The starting design is a nanobody that sits against a mostly helical patch of its target, an EthD domain-containing protein from Diaporthales.

Target sequence: MSTTPQLLVTILYPSVEGATFDLEYYNNKHLPLVAEKWGKHGLTSYYVADLRGAPGPYSIQSTIIWEGSIETFQRAATEDGAEVHADVANFSSEKPIALVGPVVKSQI

Starting nanobody: DVQLVESGGGLVQAGGSLRLSCAASGFTEDVYVSYWGRQAPGKGREWVSGIELLGGITAYASSVKGRFTISRDNAKNTLYLQMNNLKPEDTALYYCARKTVPRGKVYTYWGQGTQVTVSS

Predicted complex (target, then binder):
């Protein structure tokens, strides 16, 4: 039995002057594509937060719960990532920032 | 006229190092993923290392992790593989590859390869 470590993979889209973000496309087209490409590698669930209602440096935040080591995420991003990355232009004027870290503590 | 040209292969003793280069030219589409693969005599192709170009994420096959380092020079449009502590089982024809996604469909381009031979 694999005792699988978990990661948080957080994707942040900048809210710079003039930036655009199509949340409906993101939720209904992009995220299903991401799940299709990365579900076999470790993606289990994700959450999307709309940050546009308050001032701040980011407009949209997505956090993926990933079952696997950081190496398995790195492999997915480099092996099955091309379509996911190319799709960004269809919903965001800005390139995202990715924050990836192993979970060191969780509590329900 | 799209080209990927590998160089830097050769004969090296076990424990030695080589640096492979892959020069790219003629690409008009954005490139999102580049990688190195290899094919040993009588075996199928093996993925070795990849780099995702939007966020700079790198990944390695378990057999080469800690010994090989992938990198890129965007100004020279060149992908590199630094190979240290080479072993006889690393002997293979090494290919670089690029993935493009015109109109949402993935196309992969390969170079012709450069031979790496590691003597015991």
């Amino acid at each position: 039995m694999s005792t699988t470590p978990q990661l948080l993979v957080t994707i942040l889209y900048p809210s710079v002057e003039g930036a655009t973000f199509d949340l409906e496309y993101y939720n209904n087209k992009h995220l299903p594509l991401v799940a299709e490409k990365w579900g076999k590698h470790g993606l289990t669930s994700y959450y999307v937060a709309d940050l546009r209602g308050a001032p701040g440096p980011y407009s949209i935040q997505s956090t993926i719960i990933w079952e696997g080591s950081i190496e398995t995420f790195q492999r997915a991003a480099t092996e099955d990532g091309a379509e996911v990355h190319a799709d960004v232009a269809n919903f965001s004027s800005e390139k995202p920032i990715a924050l990836v870290g192993p979970v060191v503590k969780s509590q329900i | 006229d799209v080209q990927l040209v590998e160089s830097g292969g050769g004969l090296v003793q076990a424990g030695g190092s080589l640096r492979l280069s892959c020069a790219a030219s003629g690409f008009t589409e954005d490139v999102y993923v580049s990688y190195w693969g290899r094919q040993a005599p009588g075996k199928g192709r093996e993925w070795v290392s990849g780099i995702e170009l939007l966020g700079g994420i790198t990944a390695y096959a378990s057999s080469v992790k800690g010994r090989f380092t992938i990198s890129r020079d965007n100004a020279k449009n060149t992908l590199y593989l630094q190979m240290n502590n080479l072993k006889p089982e690393d002997t293979a024809l090494y290919y670089c590859a690029r993935k493009t996604v015109p109109r949402g469909k993935v196309y992969t381009y390969w170079g012709q390869g450069t031979q790496v031979t590691v003597s015991s």

Nothing here has been tested at the bench, and all structures and effects on binding are computed. Numbering is sequential along each chain and follows no antibody scheme.

In CDR1, Tyr32 and Val33 meet the target around its Ala82. In CDR2, Glu52 hydrogen-bonds to target His85, Leu54 reaches a neighbouring loop, and Ile57 and Ala59 lie against target Gln74. CDR3 contributes Lys99, Val101 and Val106. From the framework, Trp47 rests on target Arg75, and Lys65 forms a salt bridge with target Glu71.

The first variant combines Tyr32Thr and Gly50Asn. The tyrosine covers target Ala82, His85 and Ala86, while the glycine only grazes target Thr78. The predicted effect is negative. No reliable pose emerges, so the cause is uncertain: threonine may cover too little of the helix, or asparagine may crowd the interface.

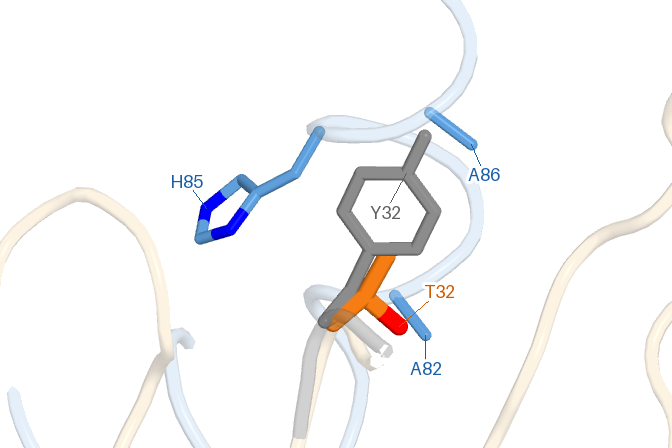
Tyr32Thr is overlaid on the earlier pose, with the old side chain gray, the new one orange, and target Ala82, His85 and Ala86 blue. Here and below, any dashes link polar atoms that lie close in one sampled model; the text follows the consensus of the predictions, so the two can differ.

Val106Pro replaces a CDR3 valine that leans on target Glu83. Relative to the starting design, its predicted effect is negative. The complex cannot be modelled with confidence, but proline restricts the backbone and might distort the loop.

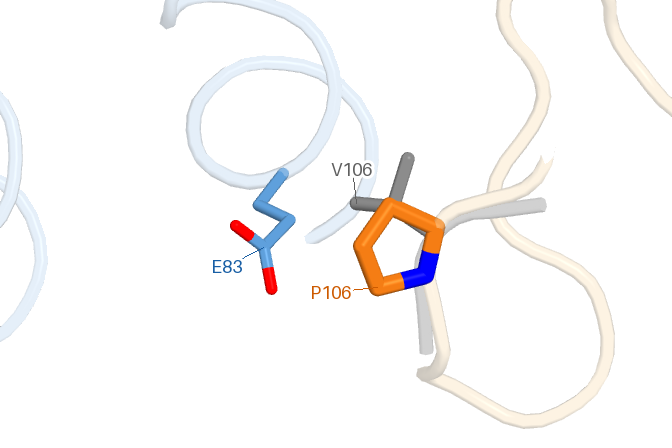
Val106Pro is shown beside target Glu83.

Tyr32Ala removes the ring lying over target Ala82, His85 and Ala86, and the accompanying Ala59Val enlarges a residue facing target Gln74 and Thr78. Together they have a negative predicted effect. The new contacts are uncertain, and either lost aromatic packing or added bulk could be responsible.

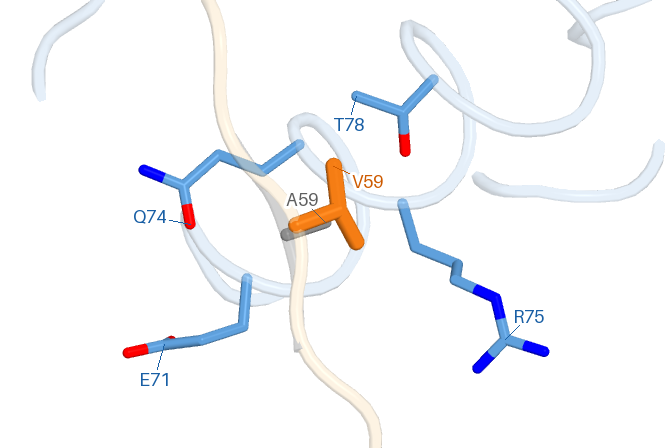
Ala59Val is overlaid on the earlier pose near target Glu71, Gln74, Arg75 and Thr78.

Asp30Ser and Glu52Ser each replace an acidic side chain. Asp30 has no lasting contact, whereas Glu52 touches target Ala77 and Thr78 as well as bonding to His85. The predicted effect is negative. With no dependable pose, the contributions of the two mutations cannot be separated.

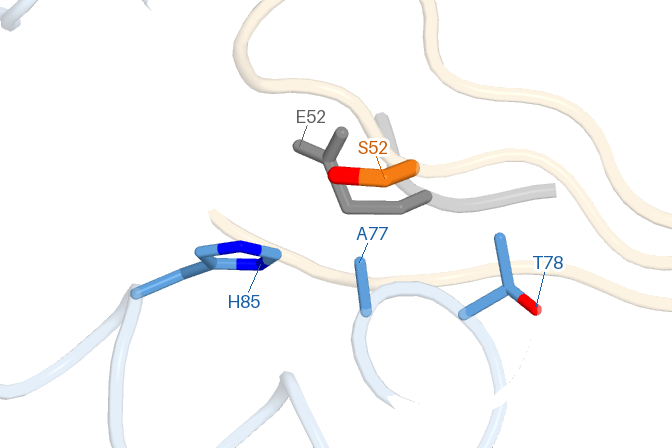
Glu52Ser appears with target Ala77, Thr78 and His85.

Glu52Asn alone puts a shorter, neutral amide in place of that same glutamate beside target Ala77, Thr78 and His85. Its predicted effect is also negative. Asparagine may fail to reproduce the glutamate's fit, although the pose is too uncertain to tell.

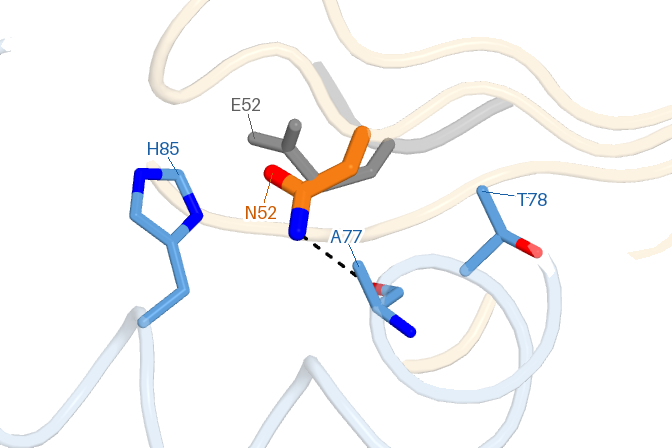
Glu52Asn appears with target Ala77, Thr78 and His85.

Val33Leu and Val106His enlarge two valines, the first against target Thr78 and Ala82 and the second against target Glu83. For this pair the predicted effect is negative. No trustworthy placement is found, possibly because one or both sites suit a compact side chain.

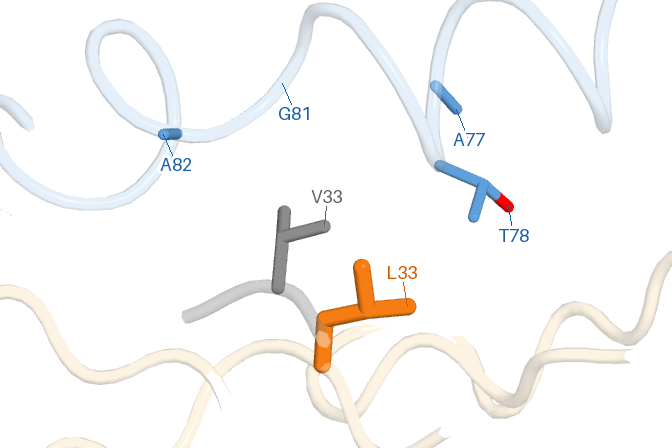
Val33Leu is shown among target Ala77, Thr78, Gly81 and Ala82.

Val101Tyr introduces an aromatic ring where the CDR3 valine meets target Ala82, Glu83 and Ala86. The mutation has a negative predicted effect. Its contacts cannot be assigned reliably, but tyrosine may be too large to lie so close to the helix.

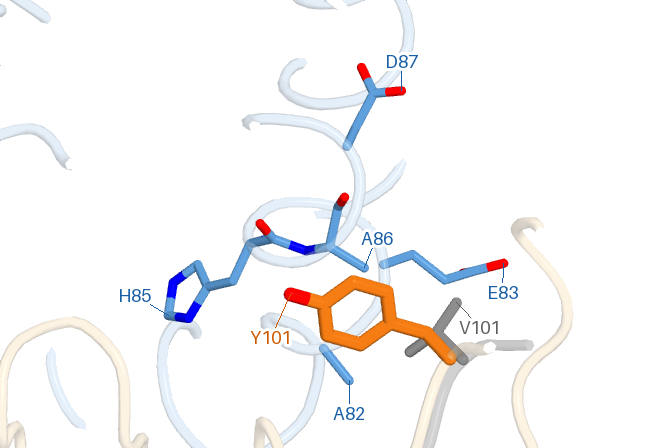
Val101Tyr is overlaid on the earlier pose near target Ala82, Glu83 and Ala86.

Gly55Leu adds a side chain at a CDR2 position that has no consistent contact with the target. The predicted effect is strongly positive, and this variant becomes the best design so far. Leucine reaches target Pro96, Ile97 and Ala98, where a loop leads into a strand. It probably helps by burying nonpolar surface that glycine leaves uncovered, extending the interface beyond the helices.

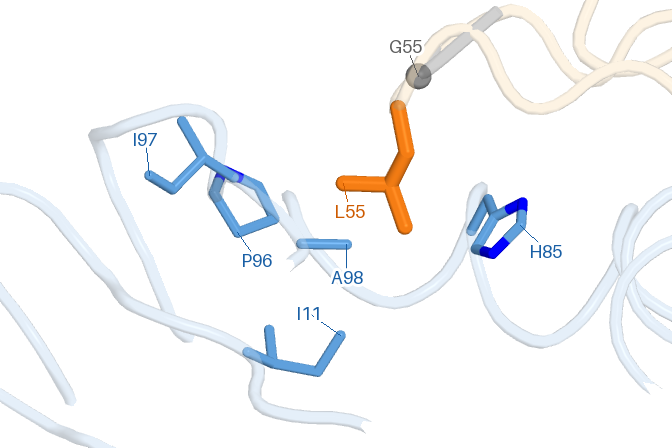
Gly55Leu is shown with target Ile11, His85, Pro96, Ile97 and Ala98.

With Leu55 retained, Glu52Ser alone shortens the residue that touches target Ala77, Thr78 and His85. Against the best design so far, the predicted effect is negative. Serine keeps the hydrogen bond to target His85 but gives up the glutamate's packing, and binder Leu55 shifts from target Pro96 and Ile97 toward His85. In this background, the hydrogen bond seems insufficient to offset those losses.

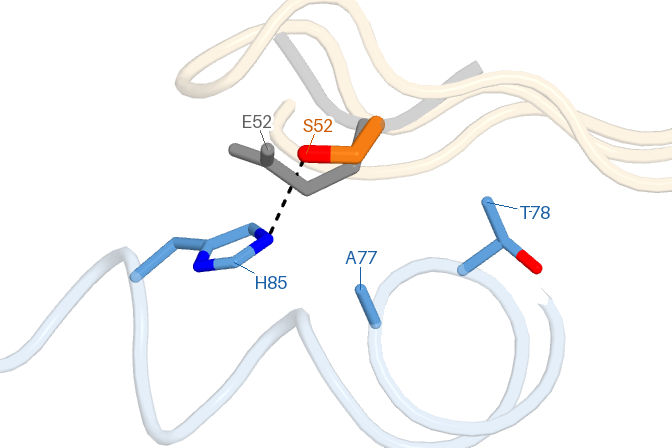
Glu52Ser is drawn beside target Ala77, Thr78 and His85.

Tyr32Gly, Glu52Arg and Leu54Val alter residues that all touch target His85. Leu54 also lies against target Lys95 and Pro96, with a backbone hydrogen bond to Lys95. Here the predicted effect is strongly negative. There is no credible pose, but removing a ring, shortening the leucine and inserting a long cation plausibly disrupts the fit around the histidine.

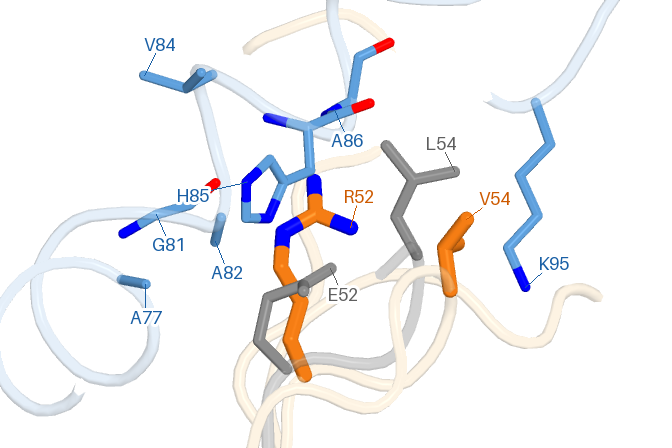
Glu52Arg and Leu54Val are overlaid on the earlier pose near target Ala77, Gly81, His85 and Lys95.

Gly56Asp and Thr58Gln change the margin of the CDR2 interface, where Gly56 makes no stable contact and Thr58 brushes target Gln74 and Thr78. Their predicted effect is positive, and both join Leu55 in the best design so far. Asp56 still has no regular partner on the target, and Gln58 only skims target Gln74, so the contacts do not explain the gain.

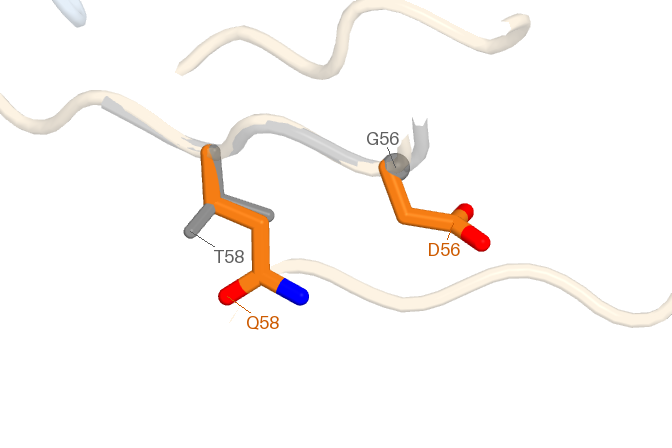
Gly56Asp and Thr58Gln are shown, with no target residue near enough to draw.

Tyr32Phe removes the hydroxyl from the ring over target Ala82, His85 and Ala86, while Val33Tyr enlarges its neighbour against target Thr78 and Ala82. A strongly negative predicted effect follows. The pose is unresolved. Crowding at position 33 is a reasonable suspicion, though the lost hydroxyl may also matter.

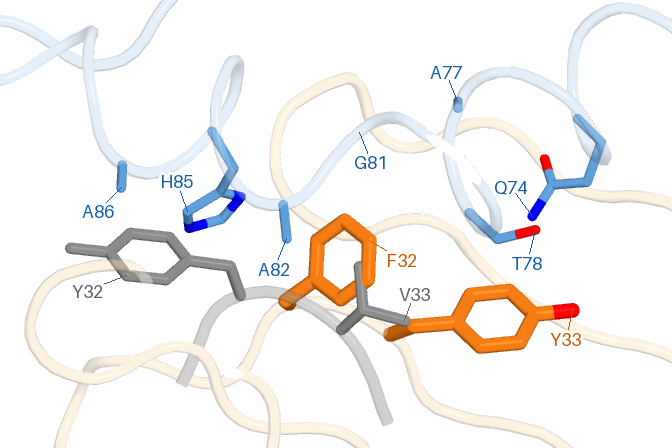
Tyr32Phe and Val33Tyr appear with target Thr78, Gly81, Ala82, His85 and Ala86.

Glu52Tyr and Leu54Met replace the glutamate bonded to target His85 and the leucine now touching target His85, Val88, Lys95 and Pro96. The predicted effect is strongly negative. Tyr52 lies against target Ala77, Thr78, Gly81 and His85 but lacks the hydrogen bond, while Met54 keeps the leucine's partners and adds a backbone hydrogen bond to His85. Added contacts evidently need not improve a design. The cost may come from losing the polar bond at position 52 or from methionine's greater flexibility.

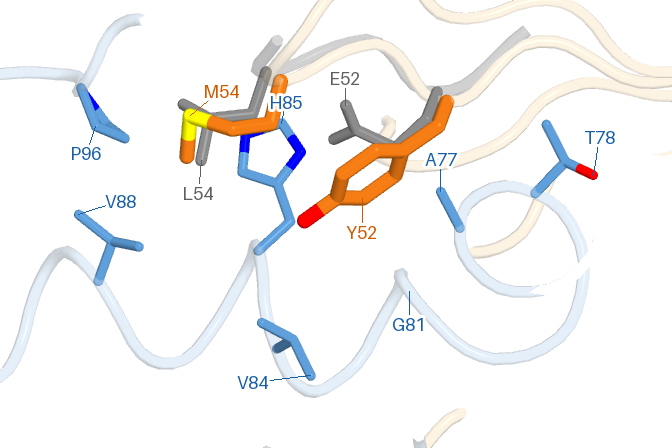
Glu52Tyr and Leu54Met are shown among target Ala77, Thr78, Gly81, His85, Val88 and Pro96.

Tyr32Lys, Glu52Arg and Lys99Glu redistribute charge across the CDRs. Tyr32 and Glu52 both contact target His85, and Lys99 touches target Ala82 and hydrogen-bonds to the backbone of target Glu79. Their combined predicted effect is strongly negative. No pose is secure enough to interpret, but long, positively charged side chains may be poorly accommodated around the histidine.

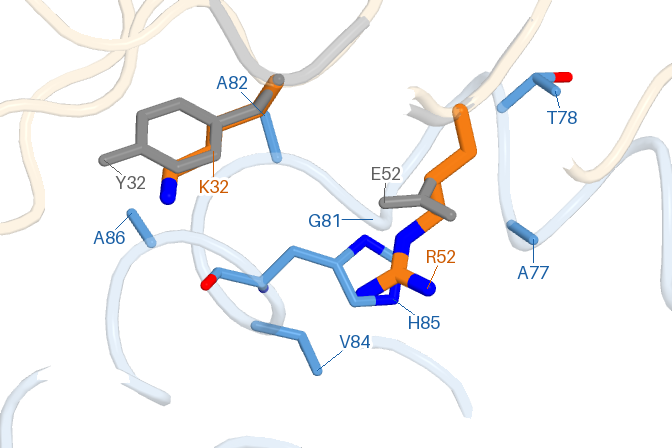
Glu52Arg and Tyr32Lys are overlaid on the earlier pose near target Thr78, Ala82, His85 and Ala86.

Another variant combines Ser34Ala, Glu52Ser and Lys99Glu. Ser34 has no persistent target contact, Glu52 meets target Ala77, Thr78 and His85, and Lys99 engages target Glu79 and Ala82. The predicted effect is positive, and all three mutations enter the best design so far. Ser52 both touches and hydrogen-bonds to target His85, while Glu99 loses the backbone bond and scarcely reaches target Ala82. Binder Val33 gains contact with target Gly81, and Leu55 leaves target Pro96 and Ile97. Since Glu52Ser alone is unfavorable in an earlier background, its value seems to depend on its surroundings. The loops may settle differently against the helix, but no single mutation can be credited.

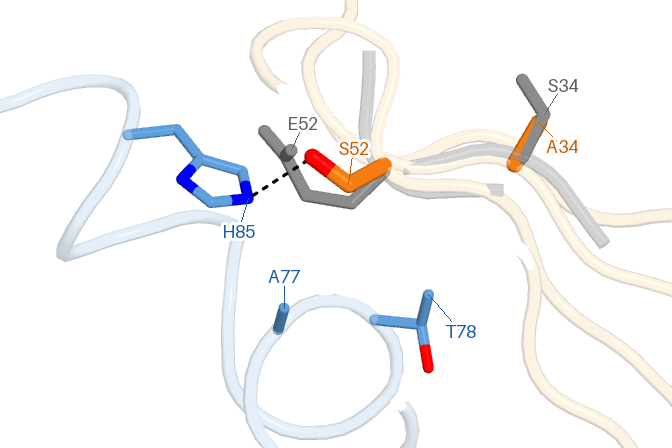
Glu52Ser and Ser34Ala appear with target Ala77, Thr78 and His85.

Val33Leu alone lengthens the side chain now resting on target Thr78, Gly81 and Ala82. Its predicted effect is negative. Leucine keeps the same partners, but binder Ile57 loses target Ala77 and Trp47 gains target Glu79. This suggests that the extra bulk nudges the nanobody into a less favorable seat.

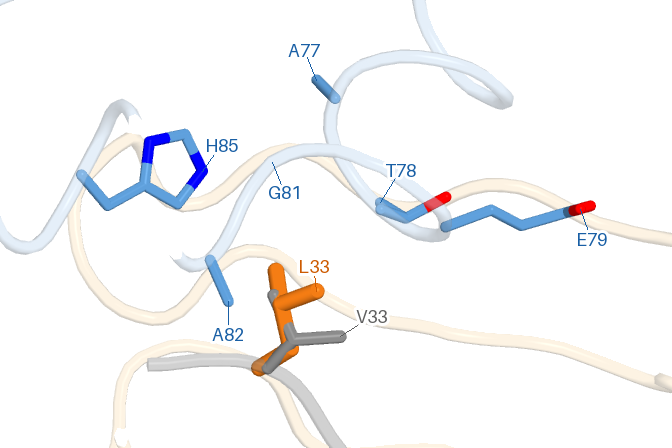
Val33Leu is shown with target Ala77, Thr78, Glu79, Gly81, Ala82 and His85.

The overall best design carries Ser34Ala, Glu52Ser, Gly55Leu, Gly56Asp, Thr58Gln and Lys99Glu. Relative to the start, their predicted effect is strongly positive, and the interface is modelled with confidence.

Final nanobody: DVQLVESGGGLVQAGGSLRLSCAASGFTEDVYVAYWGRQAPGKGREWVSGISLLLDIQAYASSVKGRFTISRDNAKNTLYLQMNNLKPEDTALYYCARETVPRGKVYTYWGQGTQVTVSS

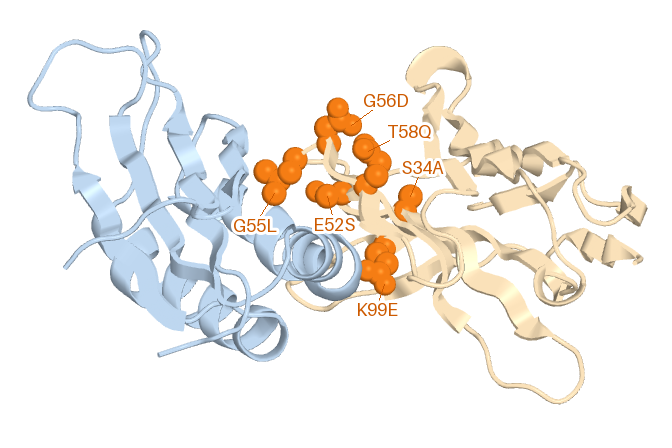
The whole final complex is shown with the target pale blue, the binder pale orange, and side chains that differ from the start as orange spheres.

Against this target, the predictions favor a binder that fits closely along the helices and extends a hydrophobic side chain toward the adjacent strand. Leu55 is the clearest individual gain, and it ends up against target His85 and Ala98. Around that histidine, the favored arrangement has aromatic Tyr32, aliphatic Leu54 and a hydrogen-bonding residue at position 52, either glutamate or serine according to context. Compact valines are preferred at binder positions 33, 101 and 106. Binder Trp47, Ile57, Ala59 and the Lys65 salt bridge complete the interface, although none is varied on its own.

The predictions disfavor extra bulk at positions 33 and 101, proline at 106, and combinations that replace Tyr32 or put arginine or tyrosine at 52. They also favor the Asp56 and Gln58 pair, a reminder that residues with little direct contact can still matter.